# A nanobody against a DUF3144 domain-containing protein from Asticcacaulis

Target: MAELTDHRFNELMIEHIELANGHLKEANAGQAGAALMHAAARFNAFVSSTQFVGGRVMLQSKDAHIDHYVNLYRQYLEGHYEEYAQNFAEYGRPNLGIPK

Starting nanobody (both chains numbered sequentially): QVKLEESGGGLVQAGGSLRLSCAASERRVSYATMAWFRQAPGAEREFVAVIRPDGGNTYYADSVKGRFTISRDNAKVTVYLQMNNLKREDTAVYFCAVNFFNILSRTPDKYHYWGQGTQVTVSS

Co-folded model of the target and the binder:
């Protein structure tokens, strides 16, 4: 099996966004984003747990693993945030239609 | 995997009209921003029009403003391009595209899925 390409990784990322967009029928954008962020944290904890033989050693590595995920998320968010700011007028303000 | 299929292209005389359609294979495209781009022989792919999922926000390239209208039918998961007062310069392959970032982008690399295109030829 070939390693994951940048293109295929981007497709996986977009599939998560597609699901969050679907939630906008019943939730506002903040709620959909919060749910996505919570799900990422839950899954990342699962991924970390697969790297240890026991919970004690897992807890000993807690700060390192949490820092890794937070730093990665920060890098992603900074890049996207700057893109939206730099293209603010072009991208337009969406009318998401459902105030909460 | 999202698939997009354009239709409605053909040969038309200058001043005439055509209506393009693009149907999506997946219902979740009804939550996507949809756009039309076009590519003339030997040219870069160029933005034509874009519409948000709710149909409220649209944007057009200056070259087609007043002549082209983008619309969508979310029940059919289909975007349309009504092209009136066609000119020779409108001759191109027309592509539909979608992005899931909720942006009105005029840049092709911001779009995630593309159709294969439909040919529009405007004769004088």

All structures and outcomes here were computed, and none was confirmed by experiment.

## Ile103→Lys

The first candidate, Ile103→Lys in CDR3, was predicted to bind far worse than the starting design, the initial incumbent. The isoleucine had rested against the target's Tyr84 and Tyr91, and with lysine the complex could not be modelled reliably. A flexible, charged side chain was probably a poor partner for those aromatic rings.

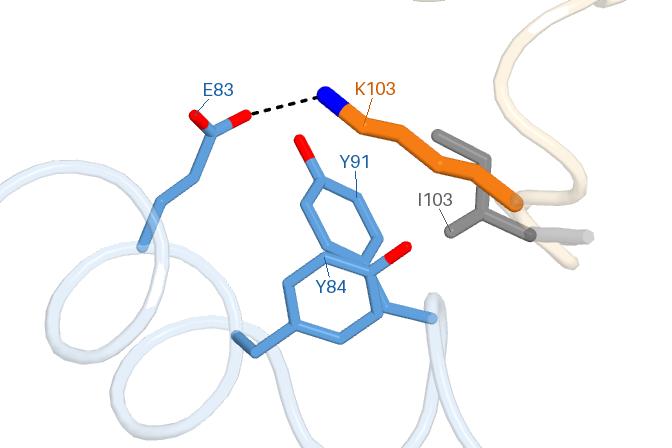
Ile103→Lys near target Glu83, Tyr84 and Tyr91, with the old side chain gray, the new one orange and the target's residues blue. The close-ups each come from a single predicted structure, whose polar contacts are dashed; some don't hold up in repeat predictions, and the text doesn't count them.

## Leu104→Tyr and Tyr113→Lys

Set against the incumbent, Leu104→Tyr with Tyr113→Lys came second in predicted binding. In CDR3, Leu104 had shared a backbone-to-backbone hydrogen bond with target Tyr91, while Tyr113 only grazed target Glu18. The candidate had no dependable placement on the target, and neither change could be singled out.

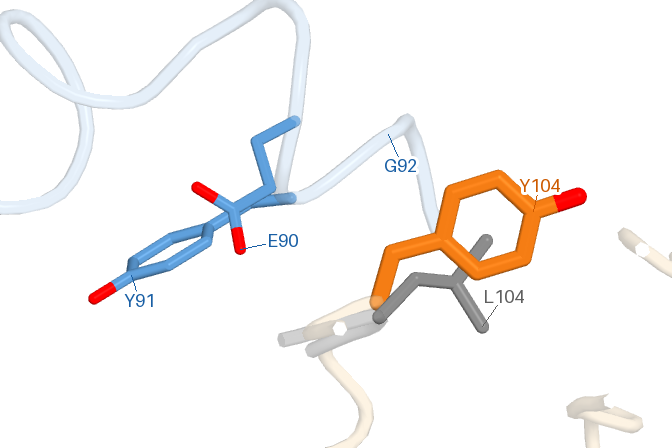
Leu104→Tyr beside target Glu90, Tyr91 and Gly92.

## Arg52→Asn

Once Arg52→Asn was made in CDR2, the binder was expected to grip more loosely. Arginine had hydrogen-bonded to the target backbone at Tyr91 and Gly92 and leaned on Pro94. With asparagine the binding geometry became uncertain, perhaps because the shorter side chain could not reach that stretch.

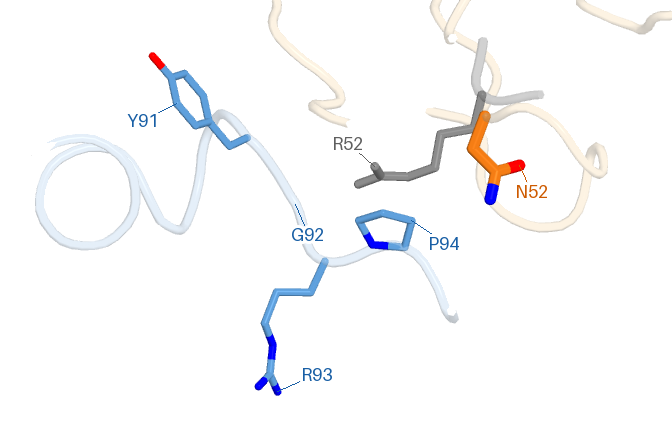
Arg52→Asn with target Tyr91, Gly92, Arg93 and Pro94.

## Asn102→Lys

The Asn102→Lys candidate was predicted to bind about as well as the incumbent, which stayed. This CDR3 residue gave up its hydrogen bond to target Asn21 and instead lay against Asn21 and Leu96. Packing by lysine's long hydrocarbon stem may have compensated, suggesting that the bond was replaceable.

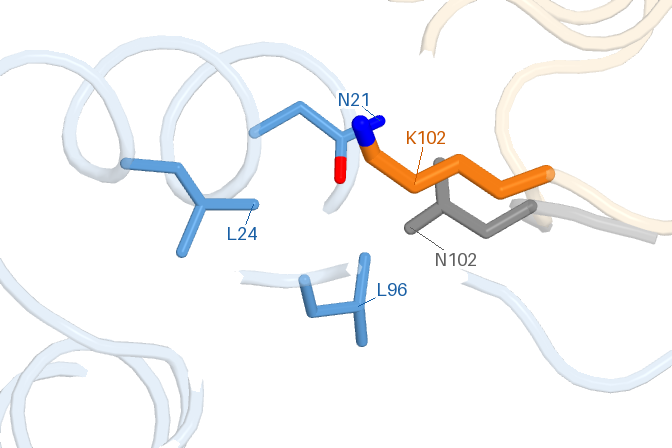
Asn102→Lys near target Asn21, Leu24 and Leu96.

## Tyr31→Phe

Between Tyr31→Phe and the incumbent, predicted binding was a tie, and tyrosine was retained. Either CDR1 ring sat against the target helix at Asn21, Gly22 and Lys25, so the hydroxyl seemed to add little at this stage.

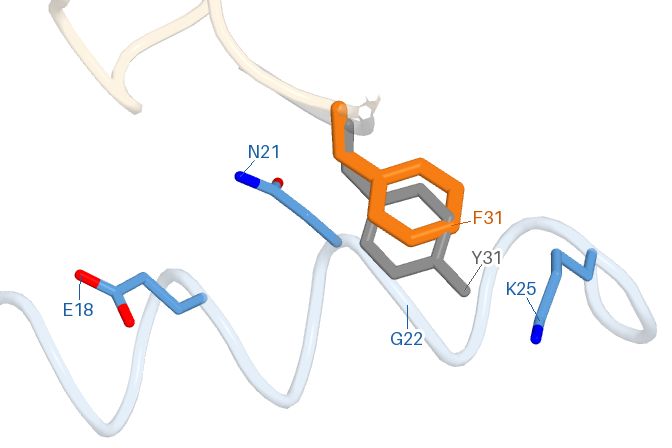
Tyr31→Phe beside target Glu18, Asn21, Gly22 and Lys25.

## Ile103→Ser

With Ile103→Ser, the modelled grip was much looser. Isoleucine's fit against target Tyr84 and Tyr91 gave way to a complex with no well-defined arrangement. Small, neutral serine fared as poorly as lysine, which pointed to the loss of hydrophobic bulk as a shared cause.

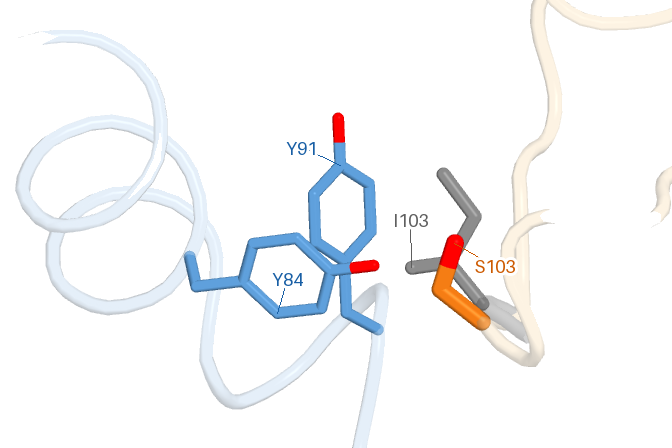
Ile103→Ser next to target Tyr84 and Tyr91.

## Arg52→Met and Pro53→Phe

Arg52→Met with Pro53→Phe was predicted to bind better, and this CDR2 pair became part of the incumbent. Methionine dropped arginine's hydrogen bonds but lay along target Gly92 and Pro94. Proline had made no consistent contact, whereas phenylalanine reached target Leu24 and Leu96, and the binder's Tyr31 now met Leu24 too. Covering these nonpolar groups plausibly outweighed the lost bonds, though the credit belonged to the pair.

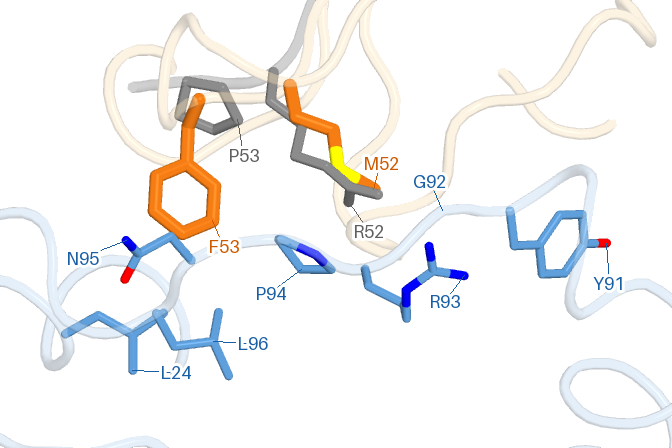
Arg52→Met and Pro53→Phe with target Leu24 and the stretch from Tyr91 to Leu96.

## Ile103→Lys on the new incumbent

Ile103→Lys versus the new incumbent went heavily to the incumbent in predicted binding. Again the isoleucine that met target Tyr84 and Tyr91 was gone, and again no trustworthy complex emerged. The remodelled CDR2 evidently could not compensate.

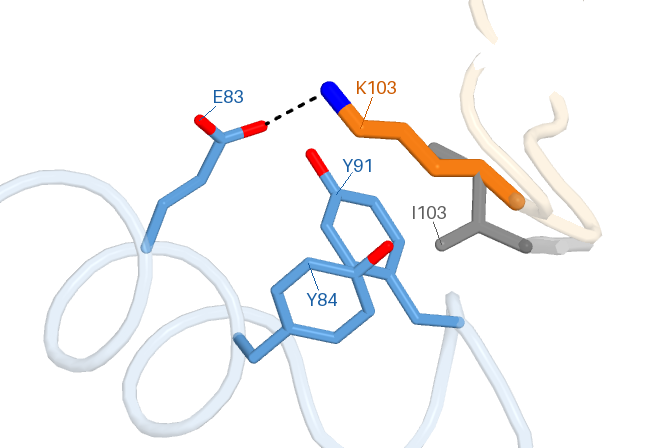
Ile103→Lys near target Glu83, Tyr84 and Tyr91.

## Ala32→Gly

After Ala32→Gly in CDR1, the binder was expected to hold more tightly, and the change was carried forward. Neither residue made a lasting contact with the target, although the binder's Met52 gained one with target Arg93. Removing the methyl group may have let neighbouring loops settle differently, but the contacts did not establish a cause.

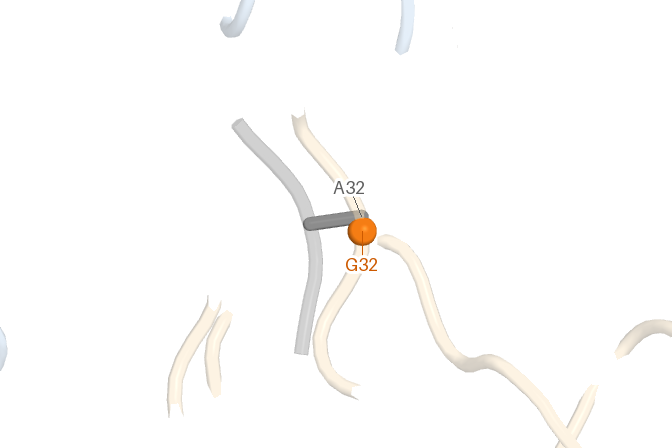
Ala32→Gly, with no target residue close enough to be drawn.

## Gly56→Asn and His112→Phe

The candidate carrying Gly56→Asn and His112→Phe was predicted to bind far worse. Position 56 in CDR2 went from brushing target Asn95 to having no steady partner, while position 112 in CDR3 met target Ile14 with either ring. These small differences did not explain so large a drop.

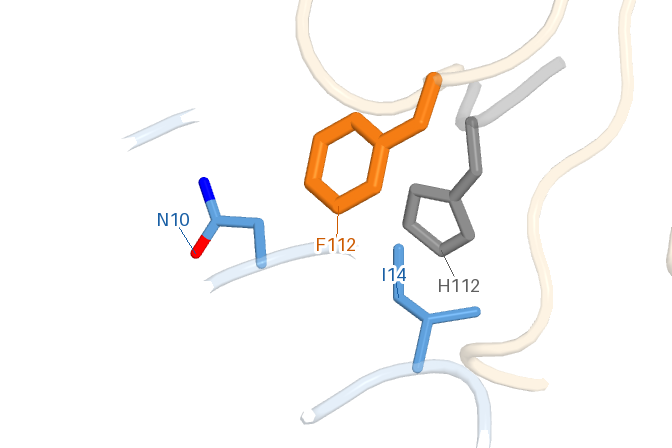
His112→Phe near target Asn10 and Ile14.

## Phe100→Ala and Asn102→Leu

Compared with the incumbent, Phe100→Ala with Asn102→Leu had the advantage in predicted binding and took its place. Alanine preserved this CDR3 position's contacts with target Ile14 and Glu18 and its backbone hydrogen bond to Asn21, so the ring appeared dispensable. Leucine exchanged a hydrogen bond to target Asn21 for packing against it, much as lysine had. Elsewhere, the binder's Asp54 lost touch with target Pro94. The pair may have fitted the helix more comfortably, but neither change was tested alone.

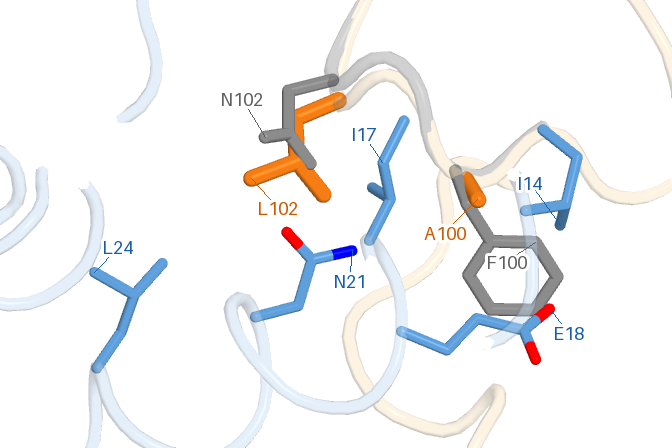
Phe100→Ala and Asn102→Leu along target Ile14, Ile17, Glu18, Asn21 and Leu24.

## Asp54→Tyr and Phe101→Leu

Once Asp54→Tyr and Phe101→Leu were in place, the computed grip loosened. In CDR2, aspartate had touched target Asn95 and bonded to its backbone. Tyrosine kept a backbone bond there, added bonds to the target backbone at Asn21 and Lys25, and rested on Leu24, Lys25 and Leu96.

However, the binder's Phe53 came away from target Pro94 and Leu96. In CDR3, Leu101 kept its backbone bond to target Tyr84 but lost the phenylalanine's packing with Met13, Ile14 and Ile17. The hydrophobic losses probably outweighed what tyrosine gained.

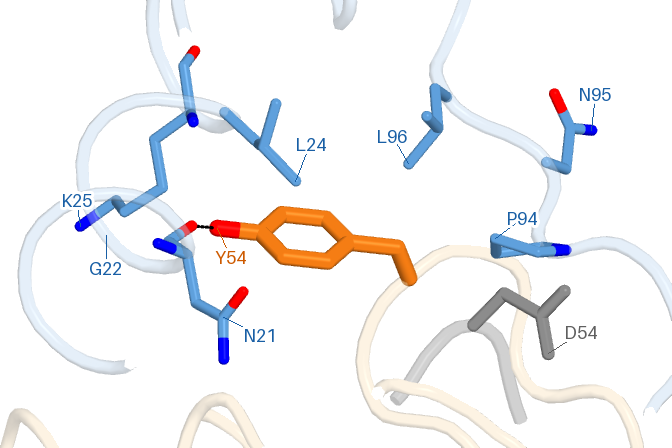
Asp54→Tyr among target Asn21, Leu24, Lys25, Pro94, Asn95 and Leu96.

## Ile103→Met and Tyr113→Glu

Ile103→Met with Tyr113→Glu was predicted to bind much more weakly. Methionine still met target Tyr91 but no longer Tyr84. Tyr113 had by now come to lie against target Glu18 and hydrogen-bond to it; glutamate lost both interactions and put a negative charge near target Glu11. The binder's Met52 also left target Gly92 and Arg93, and its Ala100 left Ile14. Poorer packing and charge repulsion could each have contributed.

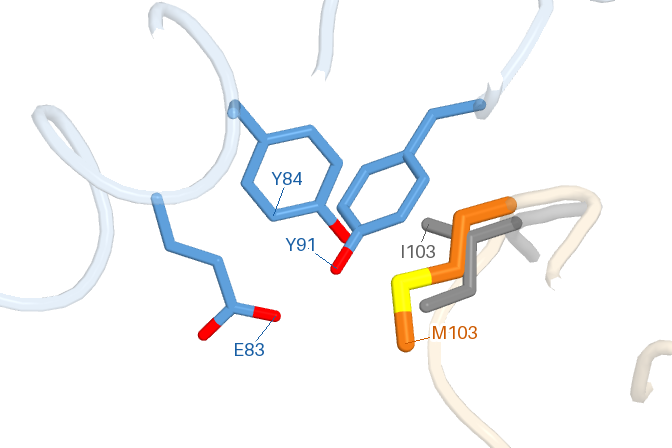
Ile103→Met near target Glu83, Tyr84 and Tyr91.

## Asn57→Tyr and Tyr113→Arg

Against Asn57→Tyr with Tyr113→Arg, the incumbent had a large predicted advantage. Position 57 in CDR2 lost its hydrogen bond to the backbone of target Arg93 and found no substitute. Arg113 replaced tyrosine's contacts with a salt bridge to target Glu18.

Elsewhere, the binder's Ser105 and Lys110 gained bonds to target Glu90 and Tyr91 respectively, and its Ala100 shifted from Ile14 to Ile17. Its Met52 lost target Arg93 and its Phe53 lost Pro94. The new polar contacts apparently could not make up for a loosened CDR2.

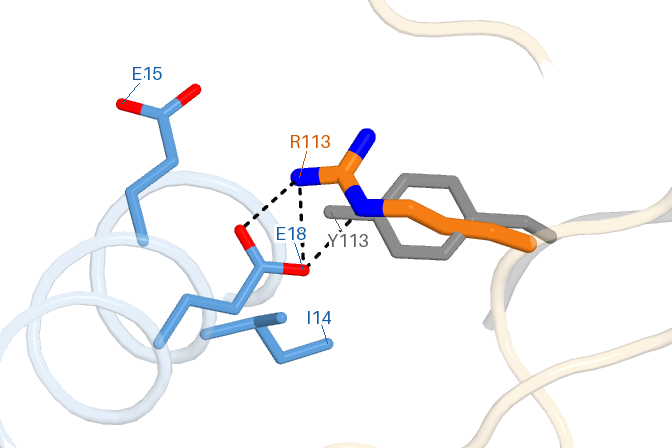
Tyr113→Arg beside target Ile14, Glu15 and Glu18.

## Met52→Arg and Leu104→Ala

With Met52→Arg and Leu104→Ala, the binder was expected to hold less tightly. Arginine covered target Gly92, Arg93 and Pro94 as methionine had, adding bonds to the backbone from Tyr91 to Arg93. Alanine kept the backbone bond to target Tyr91 but lost the side-chain packing that leucine by then made there.

The binder's Asp54 gained target Pro94 and its Ser105 bonded to Glu90. However, its Asn57 lost the bond to target Arg93, its Arg106 the salt bridge to Glu90, and its Ala100 the contact with Ile14. Extra hydrogen bonds seemed not to repay these scattered losses.

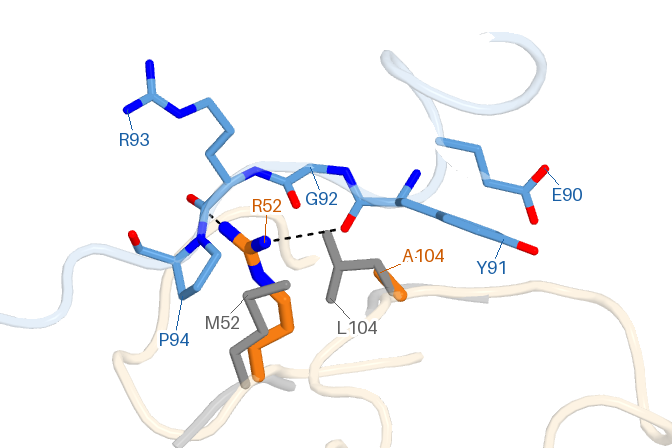
Met52→Arg and Leu104→Ala along target Glu90 to Pro94.

## Phe101→Val and Ser105→Tyr

The Phe101→Val and Ser105→Tyr candidate was predicted to bind far worse, and its position on the target was unresolved. Phenylalanine had covered target Met13, Ile14 and Ile17 and made a backbone bond to Tyr84, while serine, also in CDR3, only skimmed target Glu90 and Tyr91. Valine was probably too small for that hydrophobic patch, consistent with leucine's lost contacts, though the bulky tyrosine might also have interfered.

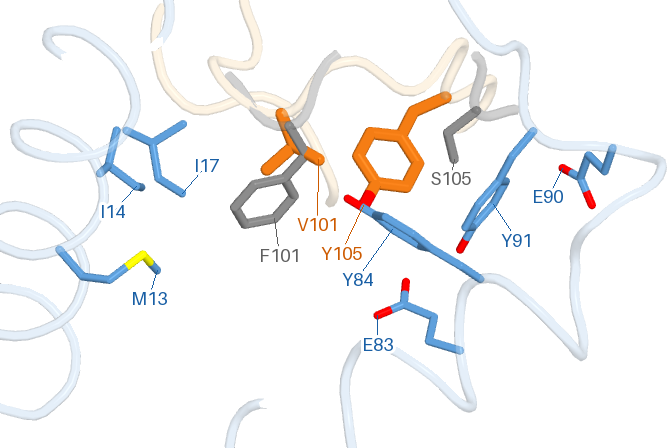
Phe101→Val and Ser105→Tyr near target Met13, Ile14, Ile17, Tyr84, Glu90 and Tyr91.

## Val29→Lys and Phe53→Gln

In predicted binding, Val29→Lys with Phe53→Gln trailed the incumbent widely. Valine in CDR1 had scarcely reached target Glu18. Lysine lay against it and formed a salt bridge, but the binder's Arg28 lost its own bridge to the same residue. Glutamine merely grazed target Leu96, where phenylalanine had covered Pro94 and Leu96, and the binder's Met52 lost target Arg93. The candidate seemed to have swapped one salt bridge for another while giving up nonpolar contact.

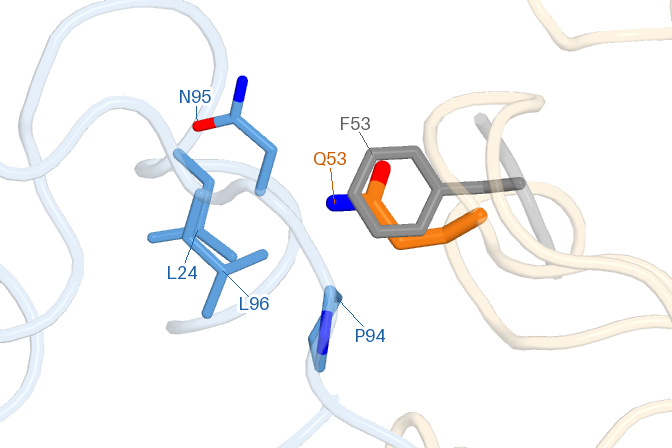
Phe53→Gln with target Leu24, Pro94, Asn95 and Leu96.

## Leu102→Gly

After Leu102→Gly, the predicted grip was much weaker. Leucine had sat against target Asn21, and without it no reliable binding mode was found. Since asparagine, lysine and leucine had all been accommodated, the position probably needed a side chain to fill the space or to restrain CDR3.

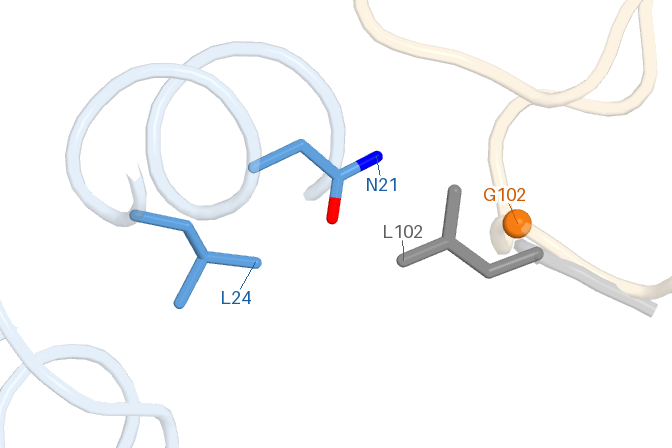
Leu102→Gly near target Asn21 and Leu24.

## Met52→Arg and Asn57→Ser

Met52→Arg with Asn57→Ser was predicted to bind far worse. Arginine bonded to the target backbone from Tyr91 to Arg93 but kept only Pro94 among methionine's packing partners. Serine lost the bond to target Arg93 and just brushed Asn95.

The binder's Phe53 moved from target Pro94 and Leu96 to Lys25, its Tyr31 gained a bond to Lys25, its Asp54 met Leu96, and its Ala100 lost Ile14. CDR2 appeared to have slipped on the target's loop, although the two changes could not be separated.

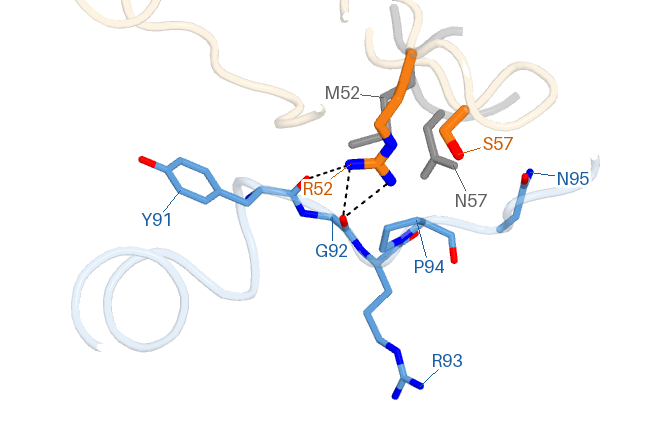
Met52→Arg and Asn57→Ser along target Tyr91 to Asn95.

## What the target asked of a binder

The best design carried Ala32→Gly, Arg52→Met, Pro53→Phe, Phe100→Ala and Asn102→Leu. It was predicted to bind far better than the start, with a confidently modelled interface.

Final nanobody: QVKLEESGGGLVQAGGSLRLSCAASERRVSYGTMAWFRQAPGAEREFVAVIMFDGGNTYYADSVKGRFTISRDNAKVTVYLQMNNLKREDTAVYFCAVNAFLILSRTPDKYHYWGQGTQVTVSS

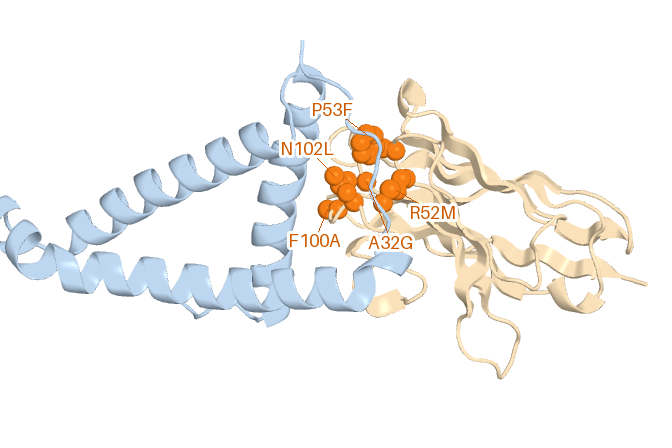
The final complex, with the target pale blue, the binder pale orange and side chains that differ from the start as orange spheres.

The predictions favored a hydrophobic CDR3 against the target's helices. Ile103, on target Tyr84 and Tyr91, had the clearest support, and Phe101 appeared to supply the large ring needed over Met13, Ile14 and Ile17. The binder also did best with leucine at 102 against target Asn21 and at 104 against Tyr91, while alanine sufficed at 100.

On the target's loop from Gly92 to Leu96, the predictions favored nonpolar Met52 and Phe53 together, with the binder's Asp54 and Asn57 bonding to the backbone. In CDR1, either aromatic ring served at 31, and glycine was preferred at 32. The best design also kept polar partners for the target's acids: Arg28 and Tyr113 for Glu18, Arg106 for Glu90 and Lys110 for Glu83.

The predictions argued against lysine or serine at binder position 103 and glycine at 102. Less directly, since these changes came in pairs, they discouraged shrinking Phe101, making position 53 polar, replacing Asn57 or putting an acid at 113. New hydrogen bonds and salt bridges did not pay when they came with a loss of hydrophobic packing.